The target is a fungal aspartate-semialdehyde dehydrogenase.

Target sequence: MAPQAPINVGILGATGTVGQRFILLLSTHPFFKIHALGASSRSAGHPYVKAVKWKQASPIPETVREMIVQECKPEGAFKDCGVVFSGLDADVAGDIGMVVSDRIIP

Starting binder sequence: PVEYIEAPRELLDDAILEAIDRAIDEGDPRTIIRLYEEPDPEDPDKRYLYLEIIYFGSGRRIRIRFVN

In silico complex, binder last:
């Protein structure tokens, strides 16, 4: 572990293109640990590598390949995240990401 | 109190990494980082990419608009 405890990170919309970008950037950061991956209910329960259509030029980081995707809800692993990244492709009228984030971070 | 900043689109990754580093420095137990597009309220034919950072400990909220 780093000299200080790493900060747990949750990613909403983890299978989308923006989510994939967040994962690449975070995978090499010394102070953050990707702790929770959120996506649709259809993807939930599956390893990330099986749920995603990976579109980035760099390969899927090894640290997330086998992580089990969860629904974008404030429960479970997201409860333990200090930072939440939202890559949800949302309409202008707010999104699931804001609702989940409000419940995780009161 | 939203702090508004403009930055070149090519600095998106650097801005994300800087937001991460500032969350550490803020000592903030909770931070939300969002990336999304919205139309320009003054020009509906223009859409801008925004990175929004919300630091719940300090109450700071920063919105960065990326320009081409």
């Amino acid at each position: 572990m780093a000299p200080q405890a790493p900060i747990n990170v949750g990613i909403l919309g983890a299978t989308g293109t923006v989510g994939q970008r967040f994962i690449l950037l975070l995978s090499t950061h010394p102070f953050f640990k990707i702790h929770a991956l959120g996506a649709s209910s259809r993807s939930a329960g599956h390893p990330y590598v099986k749920a995603v259509k990976w579109k980035q030029a760099s390969p899927i980081p090894e640290t997330v390949r086998e992580m089990i995707v969860q629904e974008c809800k404030p429960e479970g692993a997201f409860k333990d995240c200090g930072v939440v990244f939202s890559g949800l492709d949302a309409d202008v009228a707010g999104d699931i990401g804001m609702v989940v984030s409000d419940r995780i971070i009161p | 109190p939203v702090e508004y900043i403009e930055a070149p689109r090519e600095l998106l990754d650097d801005a994300i990494l800087e937001a991460i580093d500032r969350a550490i420095d803020e000592g903030d137990p909770r931070t939300i980082i969002r990336l999304y597009e919205e139309p320009d309220p003054e020009d509906p034919d223009k859409r801008y990419l925004y990175l929004e950072i919300i630091y719940f400990g300090s109450g700071r909220r920063i919105r960065i608009r990326f320009v081409n």

Nothing here was measured in a laboratory: structures and effects alike are computed.

The first candidate carries methionine in place of the binder's Ile20, and the predicted verdict is strongly stabilizing for binding. From the binder's helix, isoleucine lies against the target's Leu26, His29, Phe32 and Phe85. Methionine keeps these neighbors and also reaches Leu25, so its longer, flexible chain probably fills this largely nonpolar site better. Elsewhere, binder Ile32 meets target Val84, and binder Glu38 meets target Ala90. This candidate becomes the incumbent.

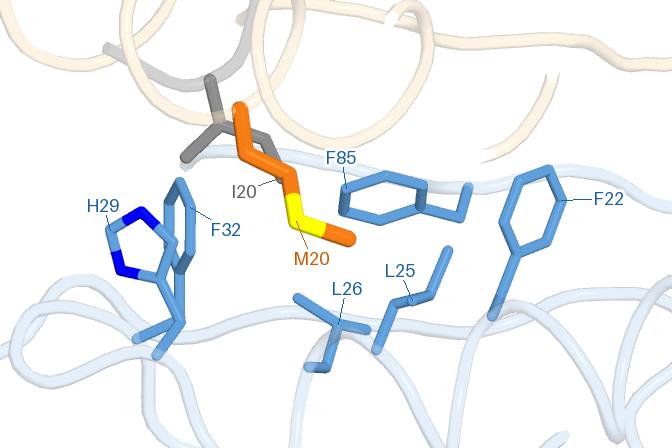
Methionine in place of Ile20 near target Leu25, Leu26, His29, Phe32 and Phe85, with the old side chain gray, the new one orange and target residues blue. Dashes in these pictures mark polar contacts in a single prediction; the text counts only contacts that most of the models share.

Threonine in place of Leu35 is modeled next, and it appears to impair binding. Position 35 lies on the binder's second strand, which pairs with a strand of the target. Both residues touch the target's Val18 and Phe22 and form a backbone hydrogen bond with its Ser86, but the shorter, more polar threonine presumably covers that hydrophobic surface less well. Binder Met20 also loses touch with target Leu25. Leucine stays.

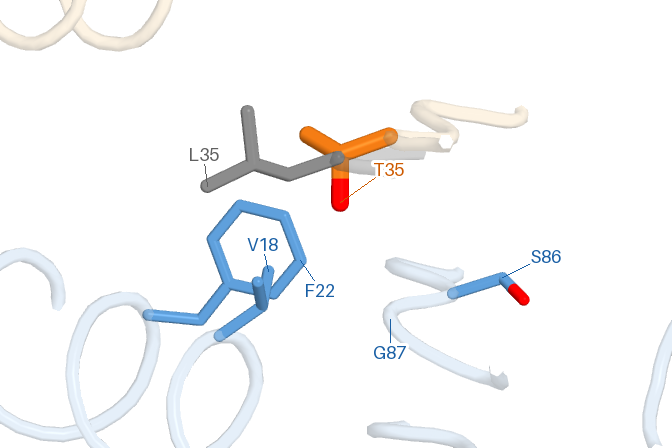
Threonine in place of Leu35, with target Val18, Phe22, Ser86 and Gly87.

Phenylalanine in place of the binder's Leu35 is expected to lower affinity sharply. The contacts with target Val18, Phe22 and Ser86 persist, while binder Met20 again parts from target Leu25. These contacts hardly account for so large a loss, though a rigid ring may fit poorly where leucine sits comfortably. The incumbent stands.

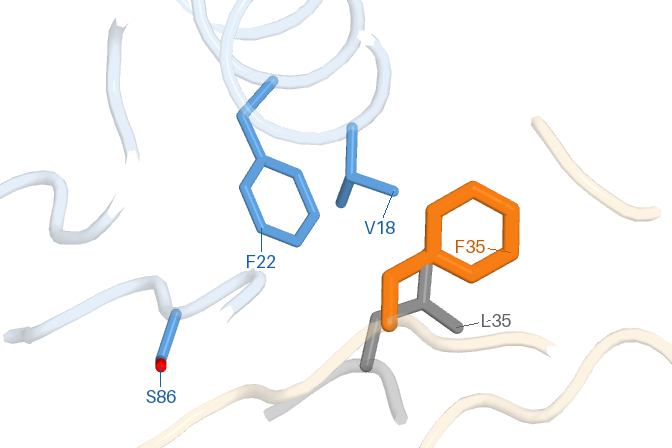
Phenylalanine in place of Leu35, with target Val18, Phe22 and Ser86.

Incorporating isoleucine in place of Asp13, in the binder's helix, is predicted to reduce affinity. Aspartate forms a salt bridge with the target's Arg21 and rests against its Leu25, whereas isoleucine only grazes them. Binder Ile32 also loses target Val84. Leaving the arginine without its charged partner is the likely cost, and Asp13 is retained.

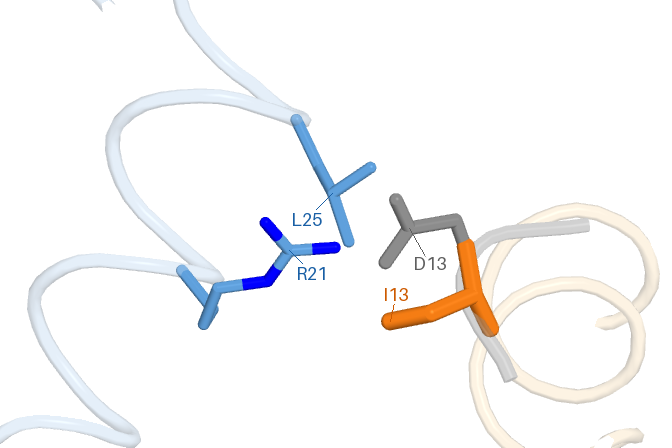
Isoleucine in place of Asp13, with target Arg21 and Leu25.

For serine in place of the binder's Leu35, the computed verdict is strongly destabilizing for binding. The binder can no longer be placed reliably on the target, so no new contacts can be read. Serine offers almost no hydrocarbon to the target's Val18 and Phe22, which may explain why it fares worse than threonine. Leucine again stays.

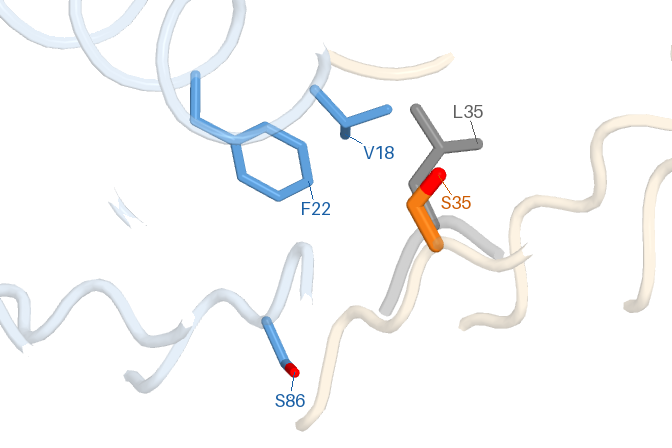
Serine in place of Leu35, with target Val18, Phe22 and Ser86.

The next model has glycine in place of Glu38, on the binder's second strand, and it appears to enhance binding. Glutamate touches the target's Ala90, while glycine makes no lasting contact, so the contacts do not explain the gain. One possibility is that removing a negative charge helps near the target's acidic Asp89 and Asp91. This candidate is the new incumbent.

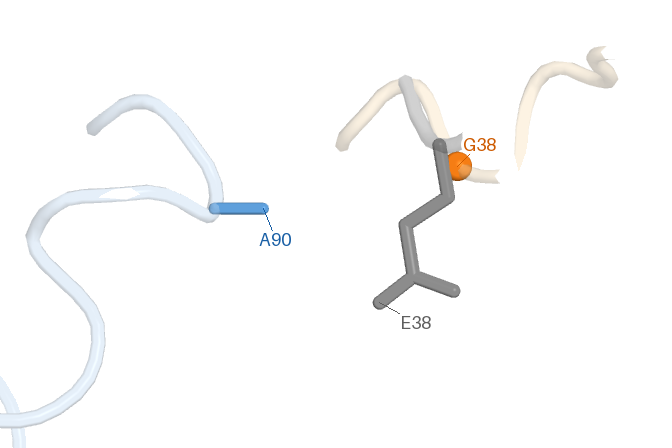
Glycine in place of Glu38, with target Ala90.

Tryptophan in place of both Arg30 and Thr31, with threonine in place of both Ile33 and Leu35, is expected to lower the binder's affinity greatly. No dependable arrangement of the complex emerges. In the incumbent, the loop residue Arg30 hydrogen bonds to the backbone of target Lys79, Cys81 and Val100, while the other three pair with target Gly82, Val84 and Ser86. Thr35 is already unfavorable alone, but the blame cannot be apportioned, and none of these substitutions is kept.

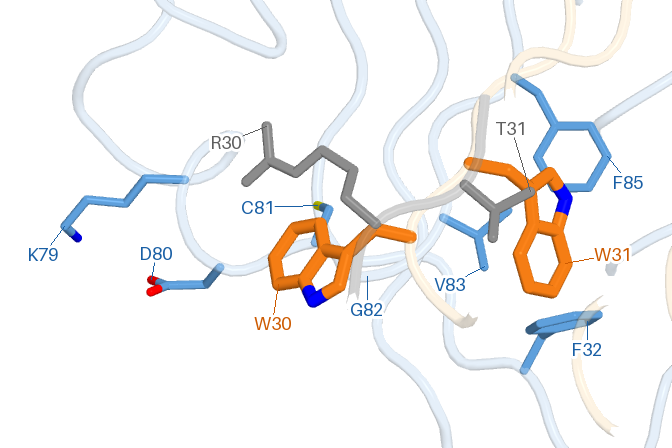
Tryptophan in place of Arg30 and Thr31, overlaid on the incumbent's pose near target Lys79, Cys81, Gly82 and Val83.

Incorporating leucine in place of Arg9 is predicted to leave affinity essentially unaltered. Neither side chain in this binder loop engages the target consistently. Binder Phe56 loses its contact with target Ile105, at no evident cost. The incumbent is unchanged.

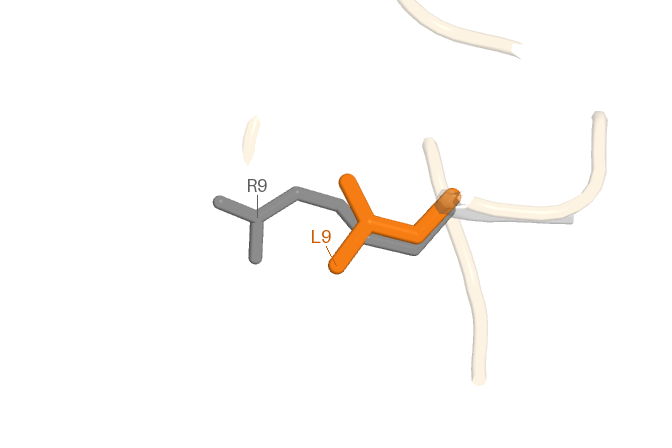
Leucine in place of Arg9, with no target residue near enough to draw.

With valine in place of the binder's Ile33, the predicted verdict is strongly destabilizing for binding. Valine preserves the backbone hydrogen bonds to target Val84 and Ser86 and the contact with Phe85, and even adds Phe22. Binder Arg30 loses its hydrogen bond to the backbone of target Lys79, but the contacts give no convincing reason for a drop of this size. The incumbent keeps isoleucine.

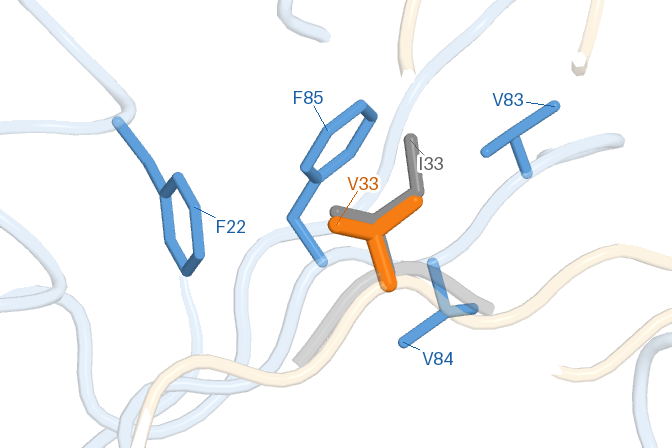
Valine in place of Ile33, with target Phe22, Val83, Val84 and Phe85.

Modeled together, proline in place of Leu17, phenylalanine in place of Met20, threonine in place of Tyr36 and leucine in place of Glu37 appear to impair binding severely. The binder's position becomes uncertain. In the incumbent, Leu17 touches target Leu25 and Met20 fills the site beside it, whereas Tyr36 and Glu37 only skim the target around Ala90. Proline could disrupt the helix and phenylalanine could crowd the site, but neither effect is isolated. The candidate is set aside.

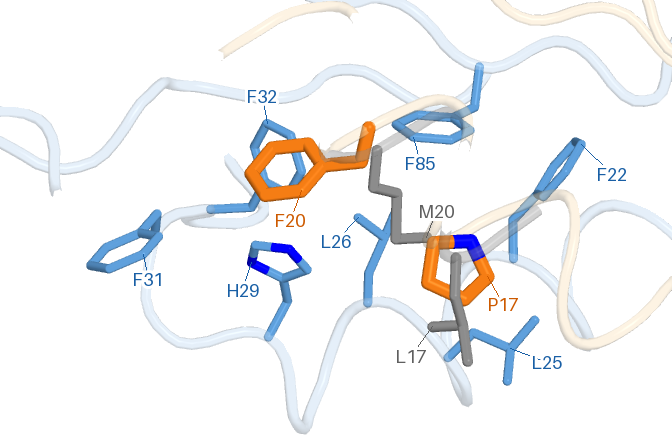
Phenylalanine in place of Met20 and proline in place of Leu17, overlaid on the incumbent's pose near target Leu25, Leu26, Phe32 and Phe85.

A binder with asparagine in place of Asp21, threonine in place of Ile24, phenylalanine in place of Arg30 and isoleucine in place of Tyr36 is expected to have far lower affinity. It too finds no reliable placement. The substitutions alter the hydrogen bonding partner of target His29, shrink the side chain covering target Phe31 and Phe32, and remove the arginine that bonds to the target's backbone. Any of these might contribute, and the incumbent stands.

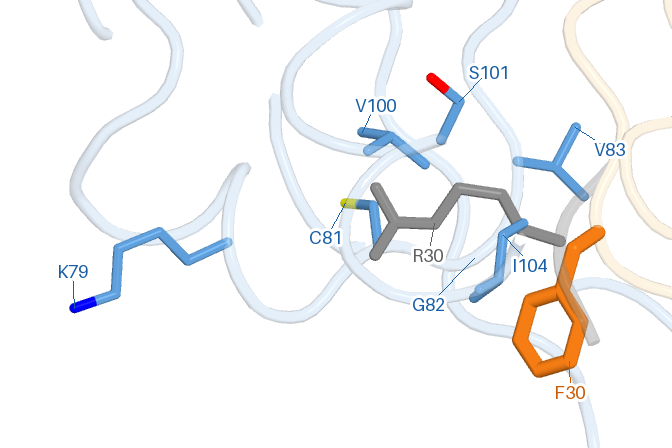
Phenylalanine in place of Arg30, with target Lys79, Cys81, Val100 and Ile104.

Incorporating tyrosine in place of Ile24, leucine in place of Ile33, serine in place of Glu37 and isoleucine in place of Arg61 is predicted to reduce affinity greatly. The binder shifts on the target. Its Tyr24 keeps target Phe31 but trades Phe32 for Gln4 and Ile7, while Leu33 maintains the strand pairing and positions 37 and 61 give up their faint contacts. Binder Arg30 also loses its bonds to target Lys79 and Cys81. No single cause can be identified, and nothing is carried forward.

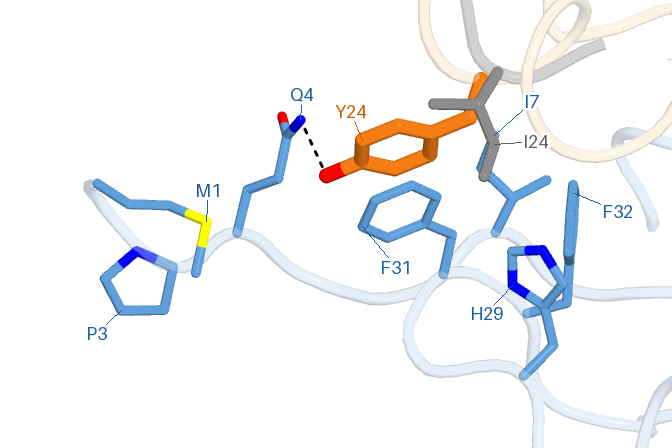
Tyrosine in place of Ile24, with target Gln4, Ile7, Phe31 and Phe32.

For arginine in place of Pro8, on the binder's first strand, the computed verdict is neutral for binding. Neither residue holds a contact with the target. The bond from binder Arg30 to target Lys79 disappears here too, which suggests that it matters little by itself. Proline remains.

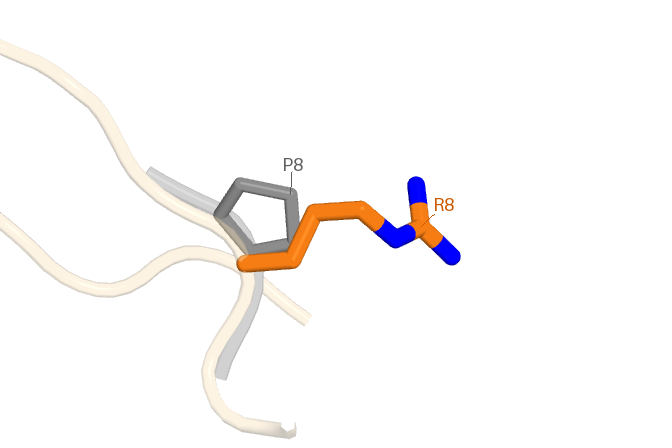
Arginine in place of Pro8, with no target residue within drawing range.

Phenylalanine in place of the binder's Leu35 is modeled again, now alongside Gly38, and it appears to impair binding severely. It retains target Val18, Phe22 and Ser86, and this time no contact is lost elsewhere. That points to the fit of the ring itself as the likelier problem, and leucine is kept.

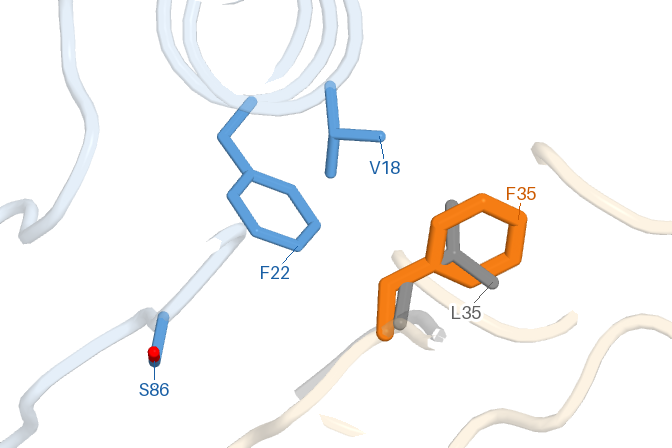
Phenylalanine in place of Leu35 in the Gly38 binder, with target Val18, Phe22 and Ser86.

Arginine in place of Ile5, leucine in place of Arg9, valine in place of Ile33 and lysine in place of Phe56 are together expected to raise the binder's affinity. Positions 5 and 9 stay clear of the target, and Val33 preserves the strand pairing. In a binder loop, Phe56 rests against target Ser101 and Ile105. Lysine instead forms a salt bridge with Asp102, hydrogen bonds to the backbone of Ile105 and lies along Ile105 and Pro106. Binder Arg30 moves from target Lys79 and Cys81 to the backbone of Pro106, and binder Pro29 and Ile32 gain target Ile7 and Ser101, respectively.

Since Leu9 alone is neutral and Val33 alone is harmful, Lys56 is a plausible source of the gain, but no candidate isolates it. All four substitutions pass into the new incumbent.

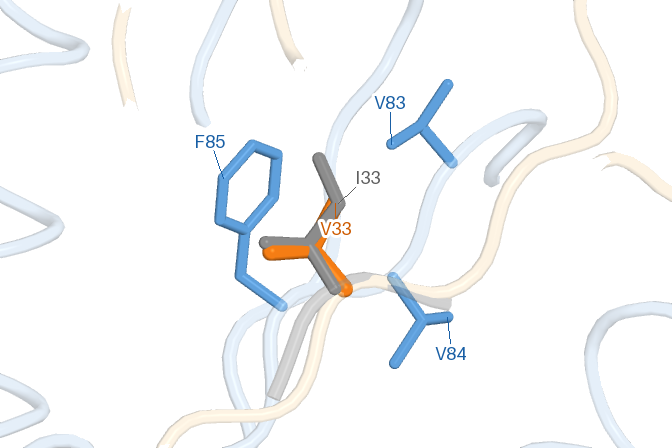
Valine in place of Ile33, with target Val83, Val84 and Phe85.

Incorporating isoleucine in place of Ala23, in the binder's helix, is predicted to boost affinity. Alanine scarcely reaches the target's Phe32, whereas isoleucine nestles against Phe32, Val83 and Phe85. Binder Thr31 gives up its contact with Val83, but filling this hydrophobic space apparently outweighs that loss. This candidate takes over as incumbent.

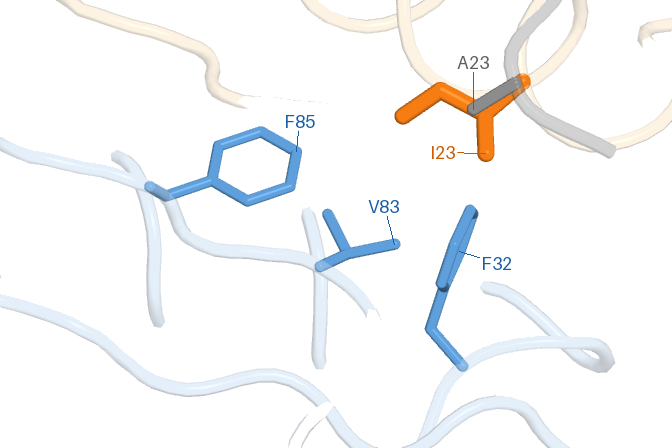
Isoleucine in place of Ala23, with target Phe32, Val83 and Phe85.

With glutamate in place of the binder's Ile23, the predicted verdict is strongly destabilizing for binding. The contacts with target Phe32, Val83 and Phe85 vanish, as one would expect of a carboxylate facing a nonpolar patch. Binder Leu17 also loses target Leu25, and a backbone hydrogen bond gained between binder Thr31 and target Gly82 does not compensate. Isoleucine stays.

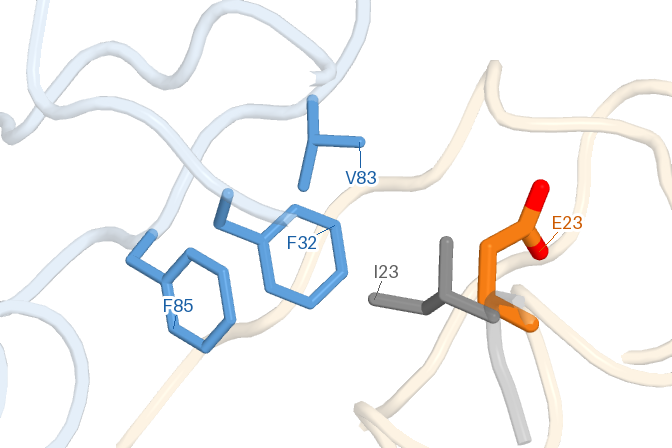
Glutamate in place of Ile23, with target Phe32, Val83 and Phe85.

Tyrosine in place of the binder's Ile24, modeled now on its own, appears to impair binding. Isoleucine touches both Phe31 and Phe32 of the target, while tyrosine holds only Phe31. Binder Thr31 gains contacts with target Gly82 and Val83, yet the compact aliphatic side chain seems the better match for the two rings. The incumbent stands.

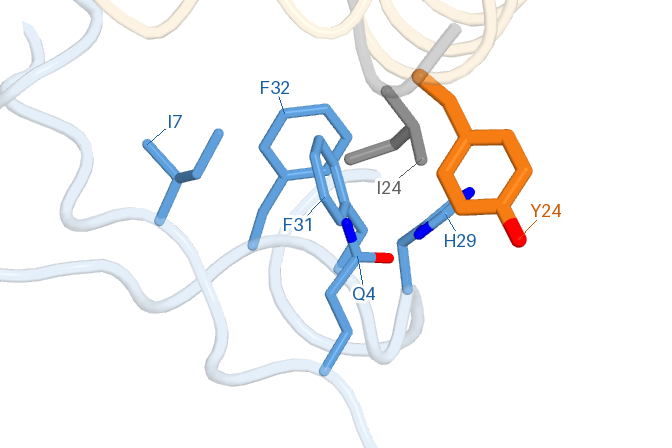
Tyrosine in place of Ile24, with target Ile7, His29, Phe31 and Phe32.

Threonine in place of the binder's Val33 is expected to leave affinity about intact. Similar to valine in shape, it keeps the backbone hydrogen bonds to target Val84 and Ser86 and the contact with Phe85. It loses target Phe22, and binder Ile23 loses target Val83, with little apparent consequence. Valine is retained.

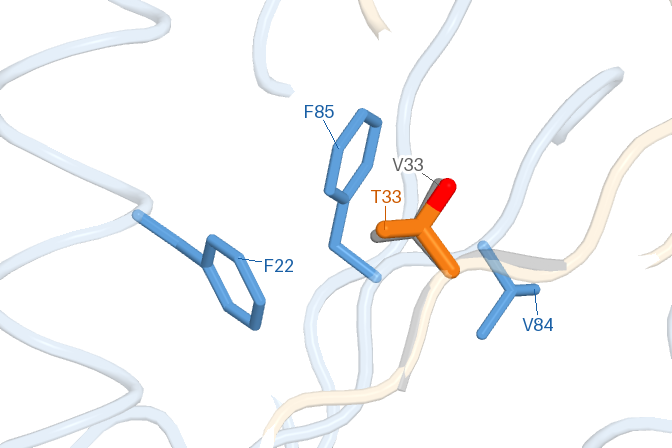
Threonine in place of Val33, with target Phe22, Val84 and Phe85.

The best design carries Arg5, Leu9, Met20, Ile23, Val33, Gly38 and Lys56. It is predicted to bind far better than the starting binder, and its interface is modeled with confidence.

Final binder sequence: PVEYREAPLELLDDAILEAMDRIIDEGDPRTIVRLYEGPDPEDPDKRYLYLEIIYKGSGRRIRIRFVN

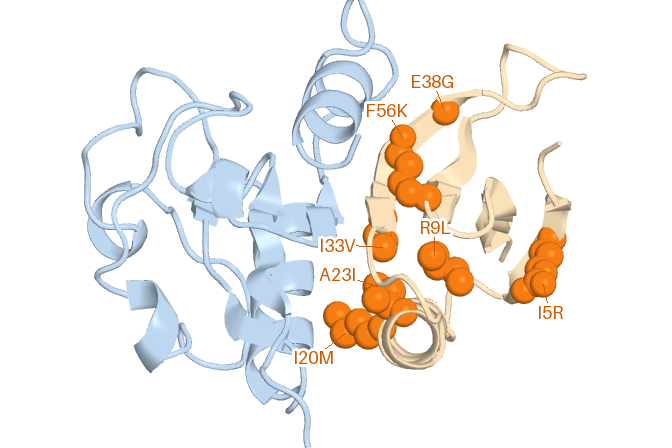
The final complex, with the target pale blue, the binder pale orange and the side chains that differ from the start as orange spheres.

The predictions favor a binder that covers the target's hydrophobic face with a helix and pairs a strand with target Val84 and Ser86. On the helix, they favor flexible methionine at position 20 and branched aliphatic side chains at 23 and 24, which together cover target Leu25, Leu26, Phe31, Phe32, Val83 and Phe85. On the strand, position 35 does best with leucine against target Val18 and Phe22. Position 33 depends on context: valine is costly alone in an earlier incumbent, yet valine and threonine serve about equally in the final one.

Around this core, the predictions favor complementary charges. Binder Asp13 opposite target Arg21 has direct support, while Lys56 opposite target Asp102 is supported only as part of a group. The final salt bridges from binder Arg34 and Arg47 to target Asp95 and Asp91, respectively, remain untested. Glycine is preferred to glutamate at position 38, and positions 8 and 9 tolerate the substitutions tried. The changes to avoid, by these predictions, are a small polar or bulky aromatic residue at 35, a negative charge at 23, tyrosine at 24 and loss of the acid at 13.